# Reshaping a nanobody against a VapC family toxin

The surface our nanobody covered was a largely hydrophobic patch, drawn from the target's N-terminal segment, a helix and the C-terminal tail. That target was a VapC family toxin from a type II toxin-antitoxin system of Eubacteriales.

The target sequence was: MCLDNNIEIVTSTITVEEYLVFPYASGRMEFADNFKRFIAYINIQVIEIDCEIAEQAAKIRGKFKHFKAMDSLQIAEAKVSKCDMFFTNDKQLKQEKELPCMTMDDL

The starting nanobody was: QVQLQESGGGLVQAGGSLRLSCKASGITLSNYIVTWYRQAPGKERELVALIFPSGRTITVDSVKGRFTISRDNVQNTVYLEMNNLKPEDTAVYYCNAYNPRINREYWGQGTQVTVSS

Nobody measured binding here; every structure and outcome came from computational prediction. Residues were numbered sequentially along each chain, without an antibody scheme. Every substitution was in the binder, and each step was compared with the working design, the best one up to that point.

## Step 1: F52Q, P53F and R101E

In CDR2, F52 lay against target M102 and L107, and P53 against L107. In CDR3, R101 hydrogen-bonded to the target backbone at M104 and L107. Introduced together, the substitutions gave a lower predicted affinity.

The variant could not be placed reliably on the target. Glutamate cannot donate arginine's hydrogen bonds, though any of the three changes could have been responsible.

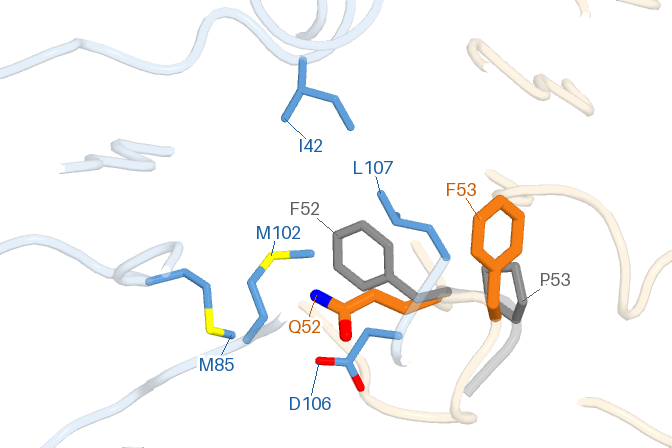
F52Q and P53F are laid onto the earlier pose near target M102 and L107, with old side chains gray, new ones orange and target residues blue. Throughout, dashed lines are the polar contacts of just the one model drawn; a bond that most other predictions lack is treated as absent in the text.

## Step 2: I58V, N96S and Y98W

I58 in CDR2 touched target I7 and M85. In CDR3, N96 hydrogen-bonded to target Y41, and Y98 leaned on the same tyrosine. These substitutions were predicted to impair binding.

No dependable arrangement emerged. Valine and serine may have been too short to reach their partners, or tryptophan too bulky.

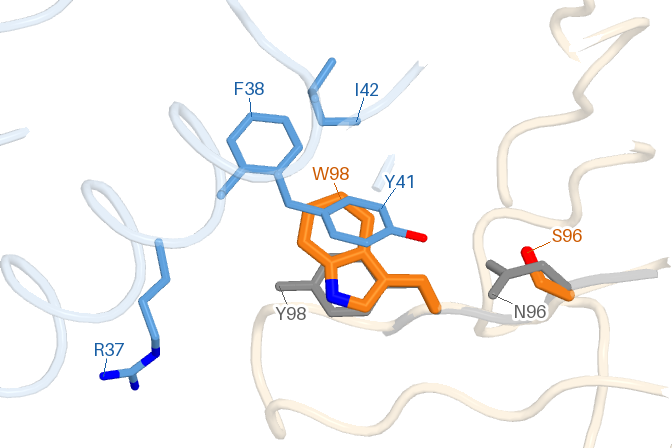
Y98W and N96S are superimposed on the earlier pose beside target F38 and Y41.

## Step 3: F52R

Here only the ring against target M102 and L107 was replaced. We looked at predicted binding, and the result was a loss relative to the working design.

The model was unsure where this variant sat. With just one change, we could infer that this nonpolar spot preferred an aromatic ring to a charge.

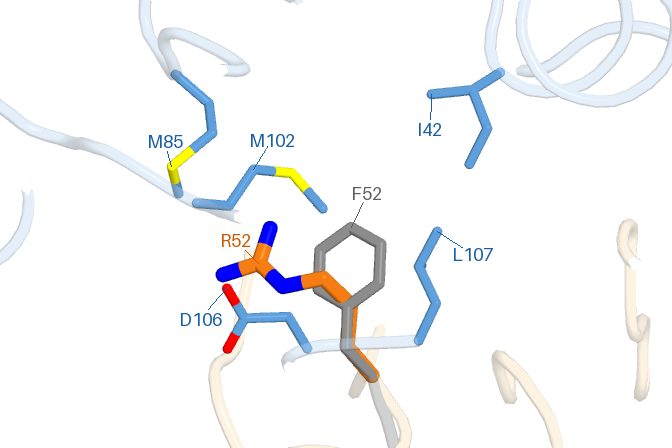
F52R is laid onto the earlier pose among target I42, M102 and L107.

## Step 4: F52G and S54G

Along with F52, this step changed S54, which held target D106 through side-chain and backbone hydrogen bonds. The model said the pair weakened the interface.

The complex was left poorly defined. Glycines would remove both the ring and the hydroxyl, and might also loosen CDR2.

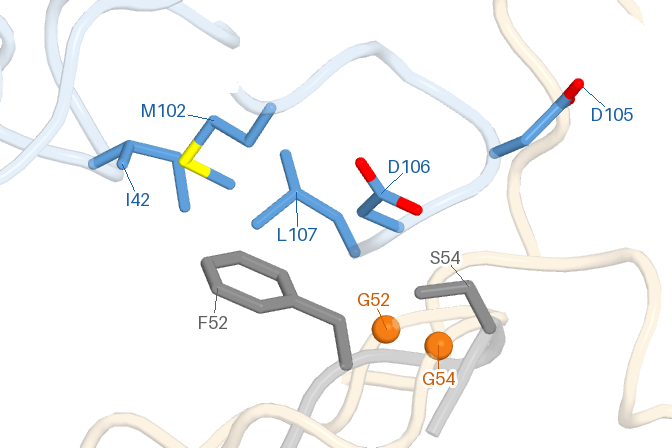
S54G and F52G are shown with target M102, D106 and L107.

## Step 5: S54R and I58V

S54 gripped target D106, while I58 covered target I7 and M85. Predicted affinity for the variant went down.

There was no trustworthy pose to inspect. Arginine beside an aspartate sounded attractive, but it may have fitted less well than serine, or the shorter valine may have been the cost.

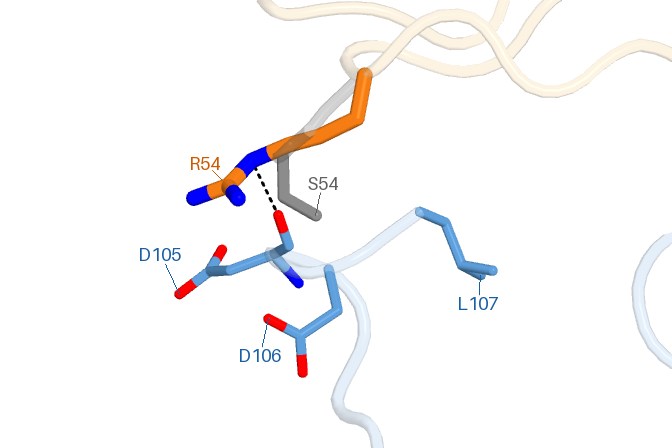
S54R is shown beside target D105, D106 and L107.

## Step 6: P100D

P100 in CDR3 rested on target F38. With aspartate introduced there, predicted affinity was compromised.

The binder found no convincing placement. A carboxylate is a poor partner for a phenyl ring, and the loop may also have missed proline's rigidity.

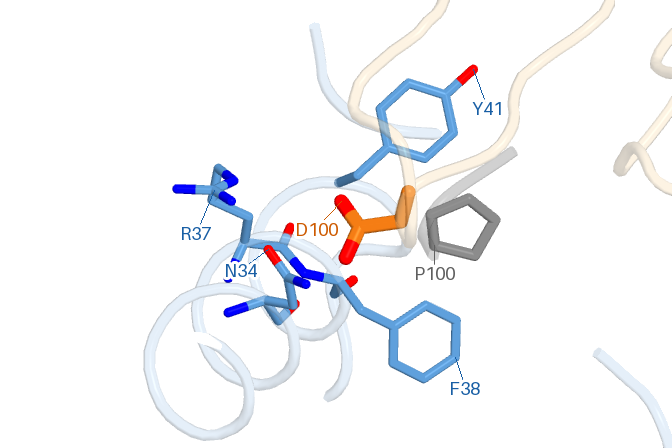
P100D is overlaid on the earlier pose near target R37 and F38.

## Step 7: R56I and I58M

R56 in CDR2 touched target M85 and hydrogen-bonded to the backbone of target C101, but sat near the like charge of target K94. I58 touched target I7 and M85. These substitutions were predicted to improve binding, and both entered the working design.

I56 now lay against target D106, and M58 spread across target I7, I9, D84 and M85. Binder E105 lost its hydrogen bond to target Y41. Relief of charge repulsion and methionine's longer reach were both plausible reasons, and we could not separate them.

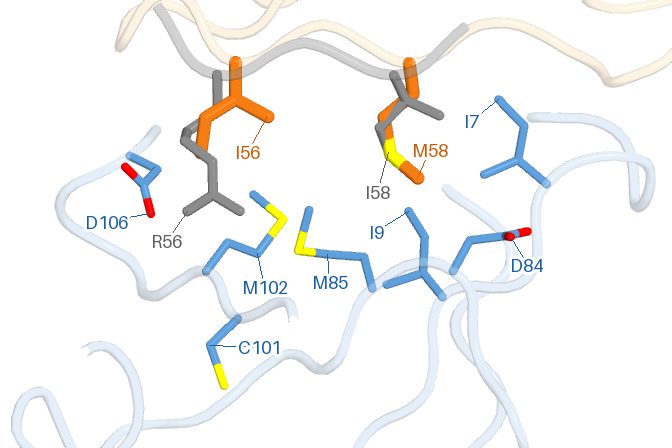
R56I and I58M are shown with target I7, I9, D84, M85 and D106.

## Step 8: P53K, N96D and Y98R

P53 touched target L107, while N96 and Y98 met target Y41. The predicted result was a large loss relative to the working design.

The binding mode became uncertain. Three new charges beside a leucine and a tyrosine were probably costly to bury.

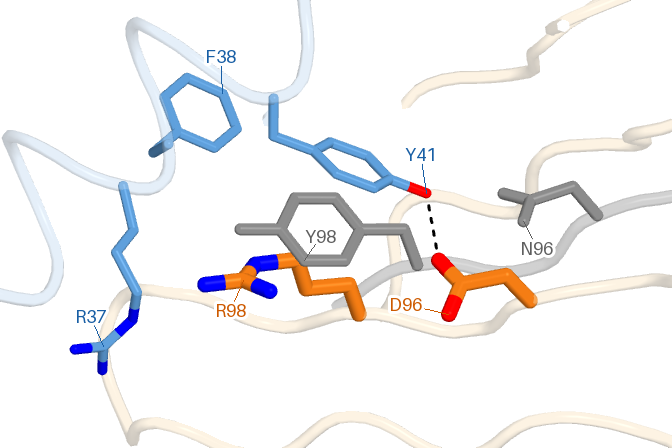
Y98R and N96D are shown near target R37, F38 and Y41.

## Step 9: M58Y, N96M and Y98W

M58 lay across target I7, I9, D84 and M85, and N96 and Y98 flanked target Y41. The model said these substitutions greatly weakened the interface.

It offered no reliable complex. Every replacement was larger, so crowding was possible, and methionine also gave up asparagine's hydrogen bond.

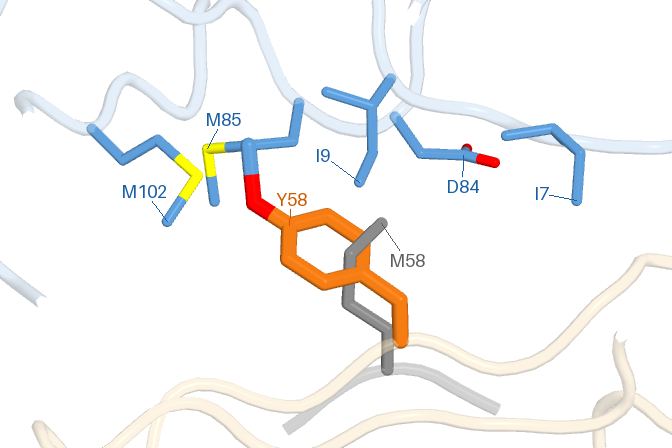
M58Y is shown against target I7, I9, D84 and M85.

## Step 10: L50V, M58R and P100Q

By now L50 in CDR2 had no consistent partner. M58 occupied the patch around target I7 and M85, and P100 touched target F38 and L107. Predicted affinity went down sharply.

The variant's position was unresolved. Polar groups at two largely hydrophobic contacts were the likelier cause, although L50V was not tested alone.

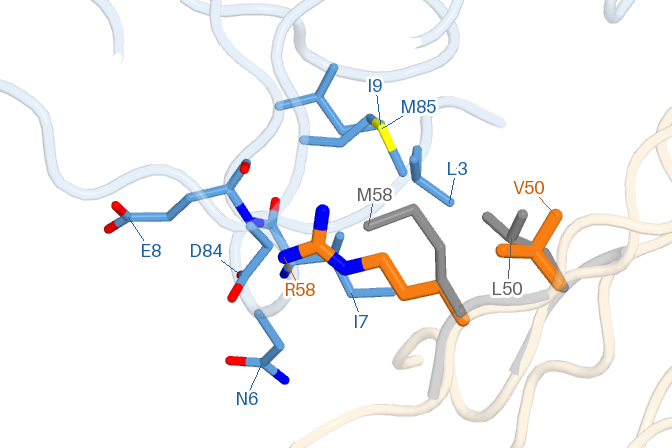
M58R and L50V are laid onto the earlier pose near target L3, I7, D84 and M85.

## Step 11: I56M, M58I and R101T

I56 touched target D106, M58 reached target I9 and D84 as well as I7 and M85, and R101 bonded to the backbone of the target's tail. Together, the substitutions gave a severely compromised predicted affinity.

No placement was credible. The shorter residues at 58 and 101 may have fallen short of their partners.

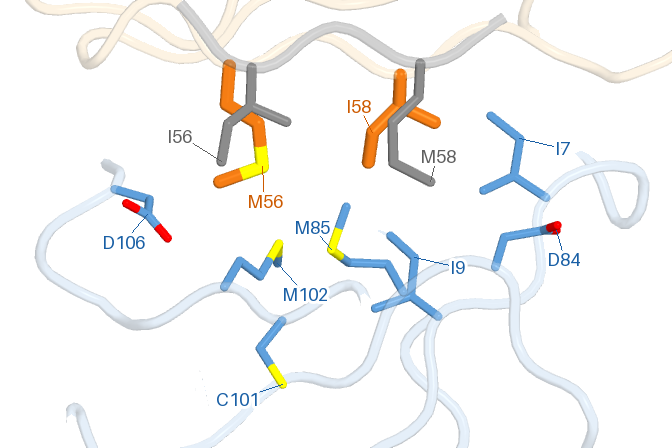
M58I and I56M are shown with target I7, I9, M85 and D106.

## Step 12: T35V, P100F and R101K

T35 in CDR1 had no lasting target contact. P100 touched target F38 and L107, and R101 bonded to the target backbone at M104 and L107. The substitutions were predicted to improve binding, and all three were carried forward.

V35 now met target Y41, and F100 added target M104 to proline's partners. K101 lay along target L107 and kept the hydrogen bond to its backbone. Added nonpolar contact could have explained the gain, but this step did not show which change mattered.

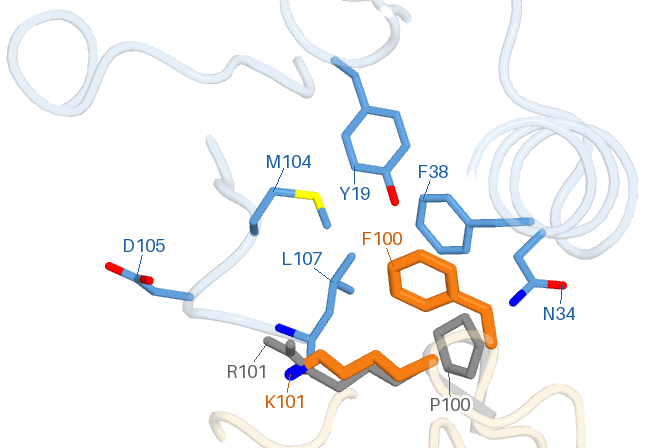
P100F and R101K are shown with target F38, M104 and L107.

## Step 13: S54K

S54 was still hydrogen-bonded to target D106. For the lysine variant, the predicted result was rough parity, and the working design stayed as it was.

K54 bonded instead to the backbone of target D105 and touched D106 and L107. Binder F52 gained target F38, and binder F100 gained target N34 and a backbone hydrogen bond to R37. Meanwhile, binder K101 let go of target L107, and binder N96 lay less closely against target Y41. These shifts apparently canceled out.

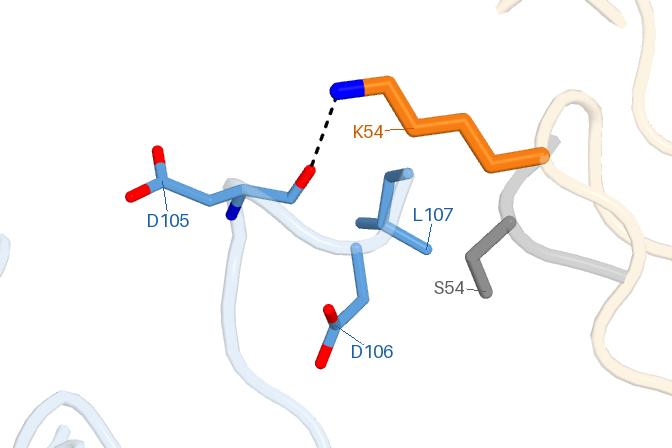
S54K is shown beside target D105, D106 and L107.

## Step 14: Y98R and N103T

In CDR3, Y98 sat against target F38 and Y41, and N103 touched target N34. The model said the pair weakened the interface considerably.

The complex could not be predicted with confidence. As in step 8, arginine may have been a poor replacement for a ring among aromatic neighbors, but it never came alone.

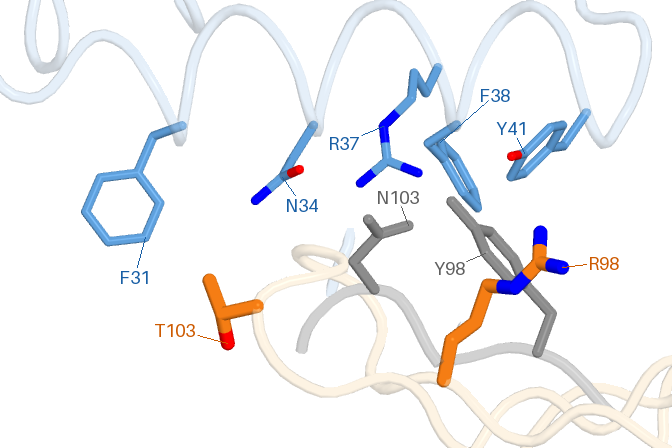
Y98R and N103T are shown with target N34, F38 and Y41.

## Step 15: F100P

F100 touched target F38, M104 and L107, and this substitution restored the original proline. Predicted affinity went up, and proline returned to the working design.

P100 kept target F38 and L107 but lost M104, so the contacts did not explain the gain. Perhaps proline held CDR3 in a better shape. This suggested that the benefit in step 12 had come from T35V, R101K or both.

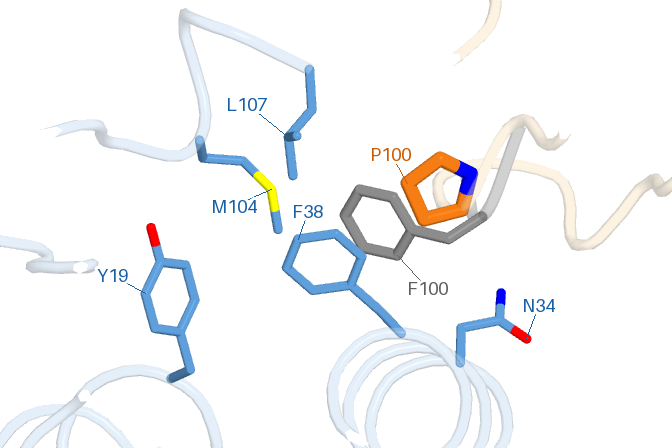
F100P is shown with target F38, M104 and L107.

## Step 16: S54K

With proline back at 100, the serine bonded to target D106 was again replaced. Introduced into this binder, lysine gave a reduced predicted affinity.

K54 bonded to the backbone of target D105 and still touched D106, but serine's hydrogen bonds were gone, and binder I56 lost target D106. The compensating contacts of step 13 did not appear, which may be why the same substitution fared differently.

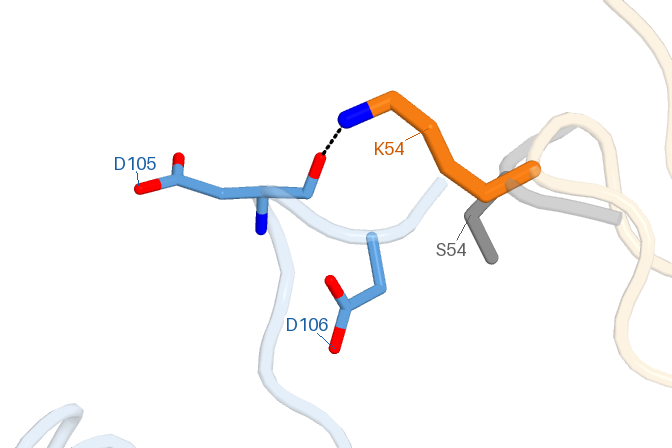
S54K is shown next to target D105 and D106.

## Step 17: P53N, M58H and N96I

P53 touched target L107, M58 covered target I7, I9, D84 and M85, and N96 hydrogen-bonded to target Y41. These substitutions were predicted to impair binding badly.

N53 kept target L107, but H58 slid to target E8, I9 and D84, and I96 only grazed target Y41. Binder I33 and V35 lost that tyrosine, and S54 lost a hydrogen bond to target D106. New contacts, from binder Y37, L50 and D61 to target Y41, I42 and E8 respectively, apparently could not make up for the disturbed anchors.

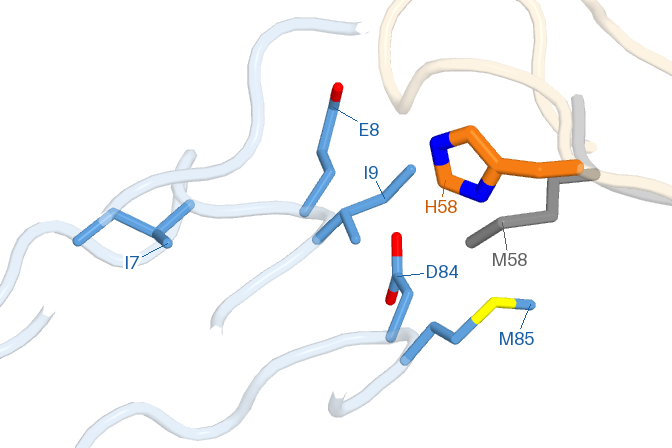
M58H is shown with target I7, E8, I9, D84 and M85.

## Step 18: M58A, P100V and K101Y

M58 spanned the patch around target I7 and M85, P100 touched target F38 and L107, and K101 bonded to the backbone of target L107. The predicted result was a heavy loss relative to the working design.

A58 retained only target I7, and V100 only target F38. Y101 touched target M104 and L107 and bonded to the M104 backbone, while binder N96 sat less snugly against target Y41. Lost hydrophobic coverage was a likely reason, though no change was isolated.

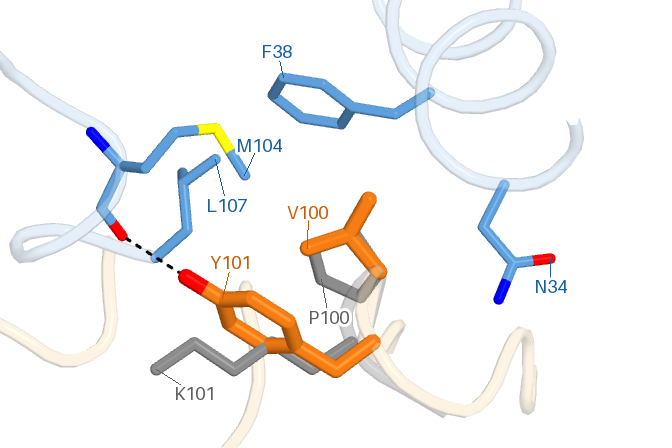
K101Y and P100V are shown with target F38, M104 and L107.

## The resulting design

The best design came from step 15 and differed from the start by T35V, R56I, I58M and R101K. It was predicted to bind far better than the starting nanobody, with moderate confidence in the modeled interface.

Its sequence was: QVQLQESGGGLVQAGGSLRLSCKASGITLSNYIVVWYRQAPGKERELVALIFPSGITMTVDSVKGRFTISRDNVQNTVYLEMNNLKPEDTAVYYCNAYNPKINREYWGQGTQVTVSS

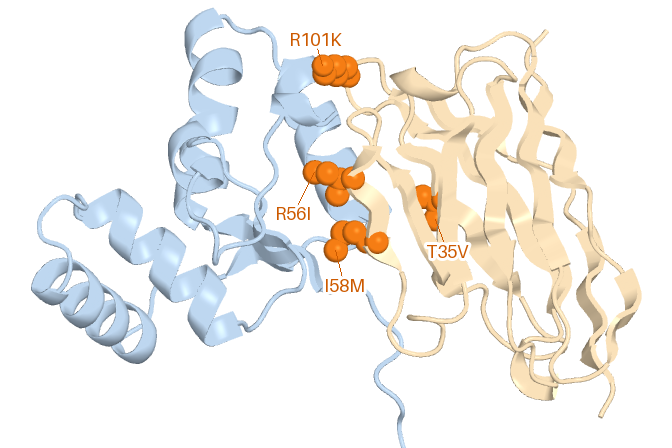
The final complex shows the target in pale blue and the binder in pale orange, with side chains that differ from the start as orange spheres.

## What this target wanted

The predictions favored a binder that covered three regions. Target F38 and Y41 took nonpolar and aromatic side chains, binder I33, V35, Y98 and P100, with a hydrogen bond from N96. The patch around target I7, I9 and M85 suited a long, flexible, nonpolar residue such as M58, with framework L47 and V60 alongside.

At the target's tail, the predictions favored an aromatic F52 against M102 and L107, a small S54 hydrogen-bonded to D106, an uncharged I56, and a long donor such as K101 reaching the L107 backbone.

Single substitutions argued against arginine at 52 and against aspartate or phenylalanine at 100, and lysine at 54 was neutral at best. Evidence elsewhere came from combined changes and was less certain. Overall, the predictions favored keeping charges off the hydrophobic contacts, avoiding short or ring-bearing residues at 58, and preserving the hydrogen bonds to target Y41 and D106.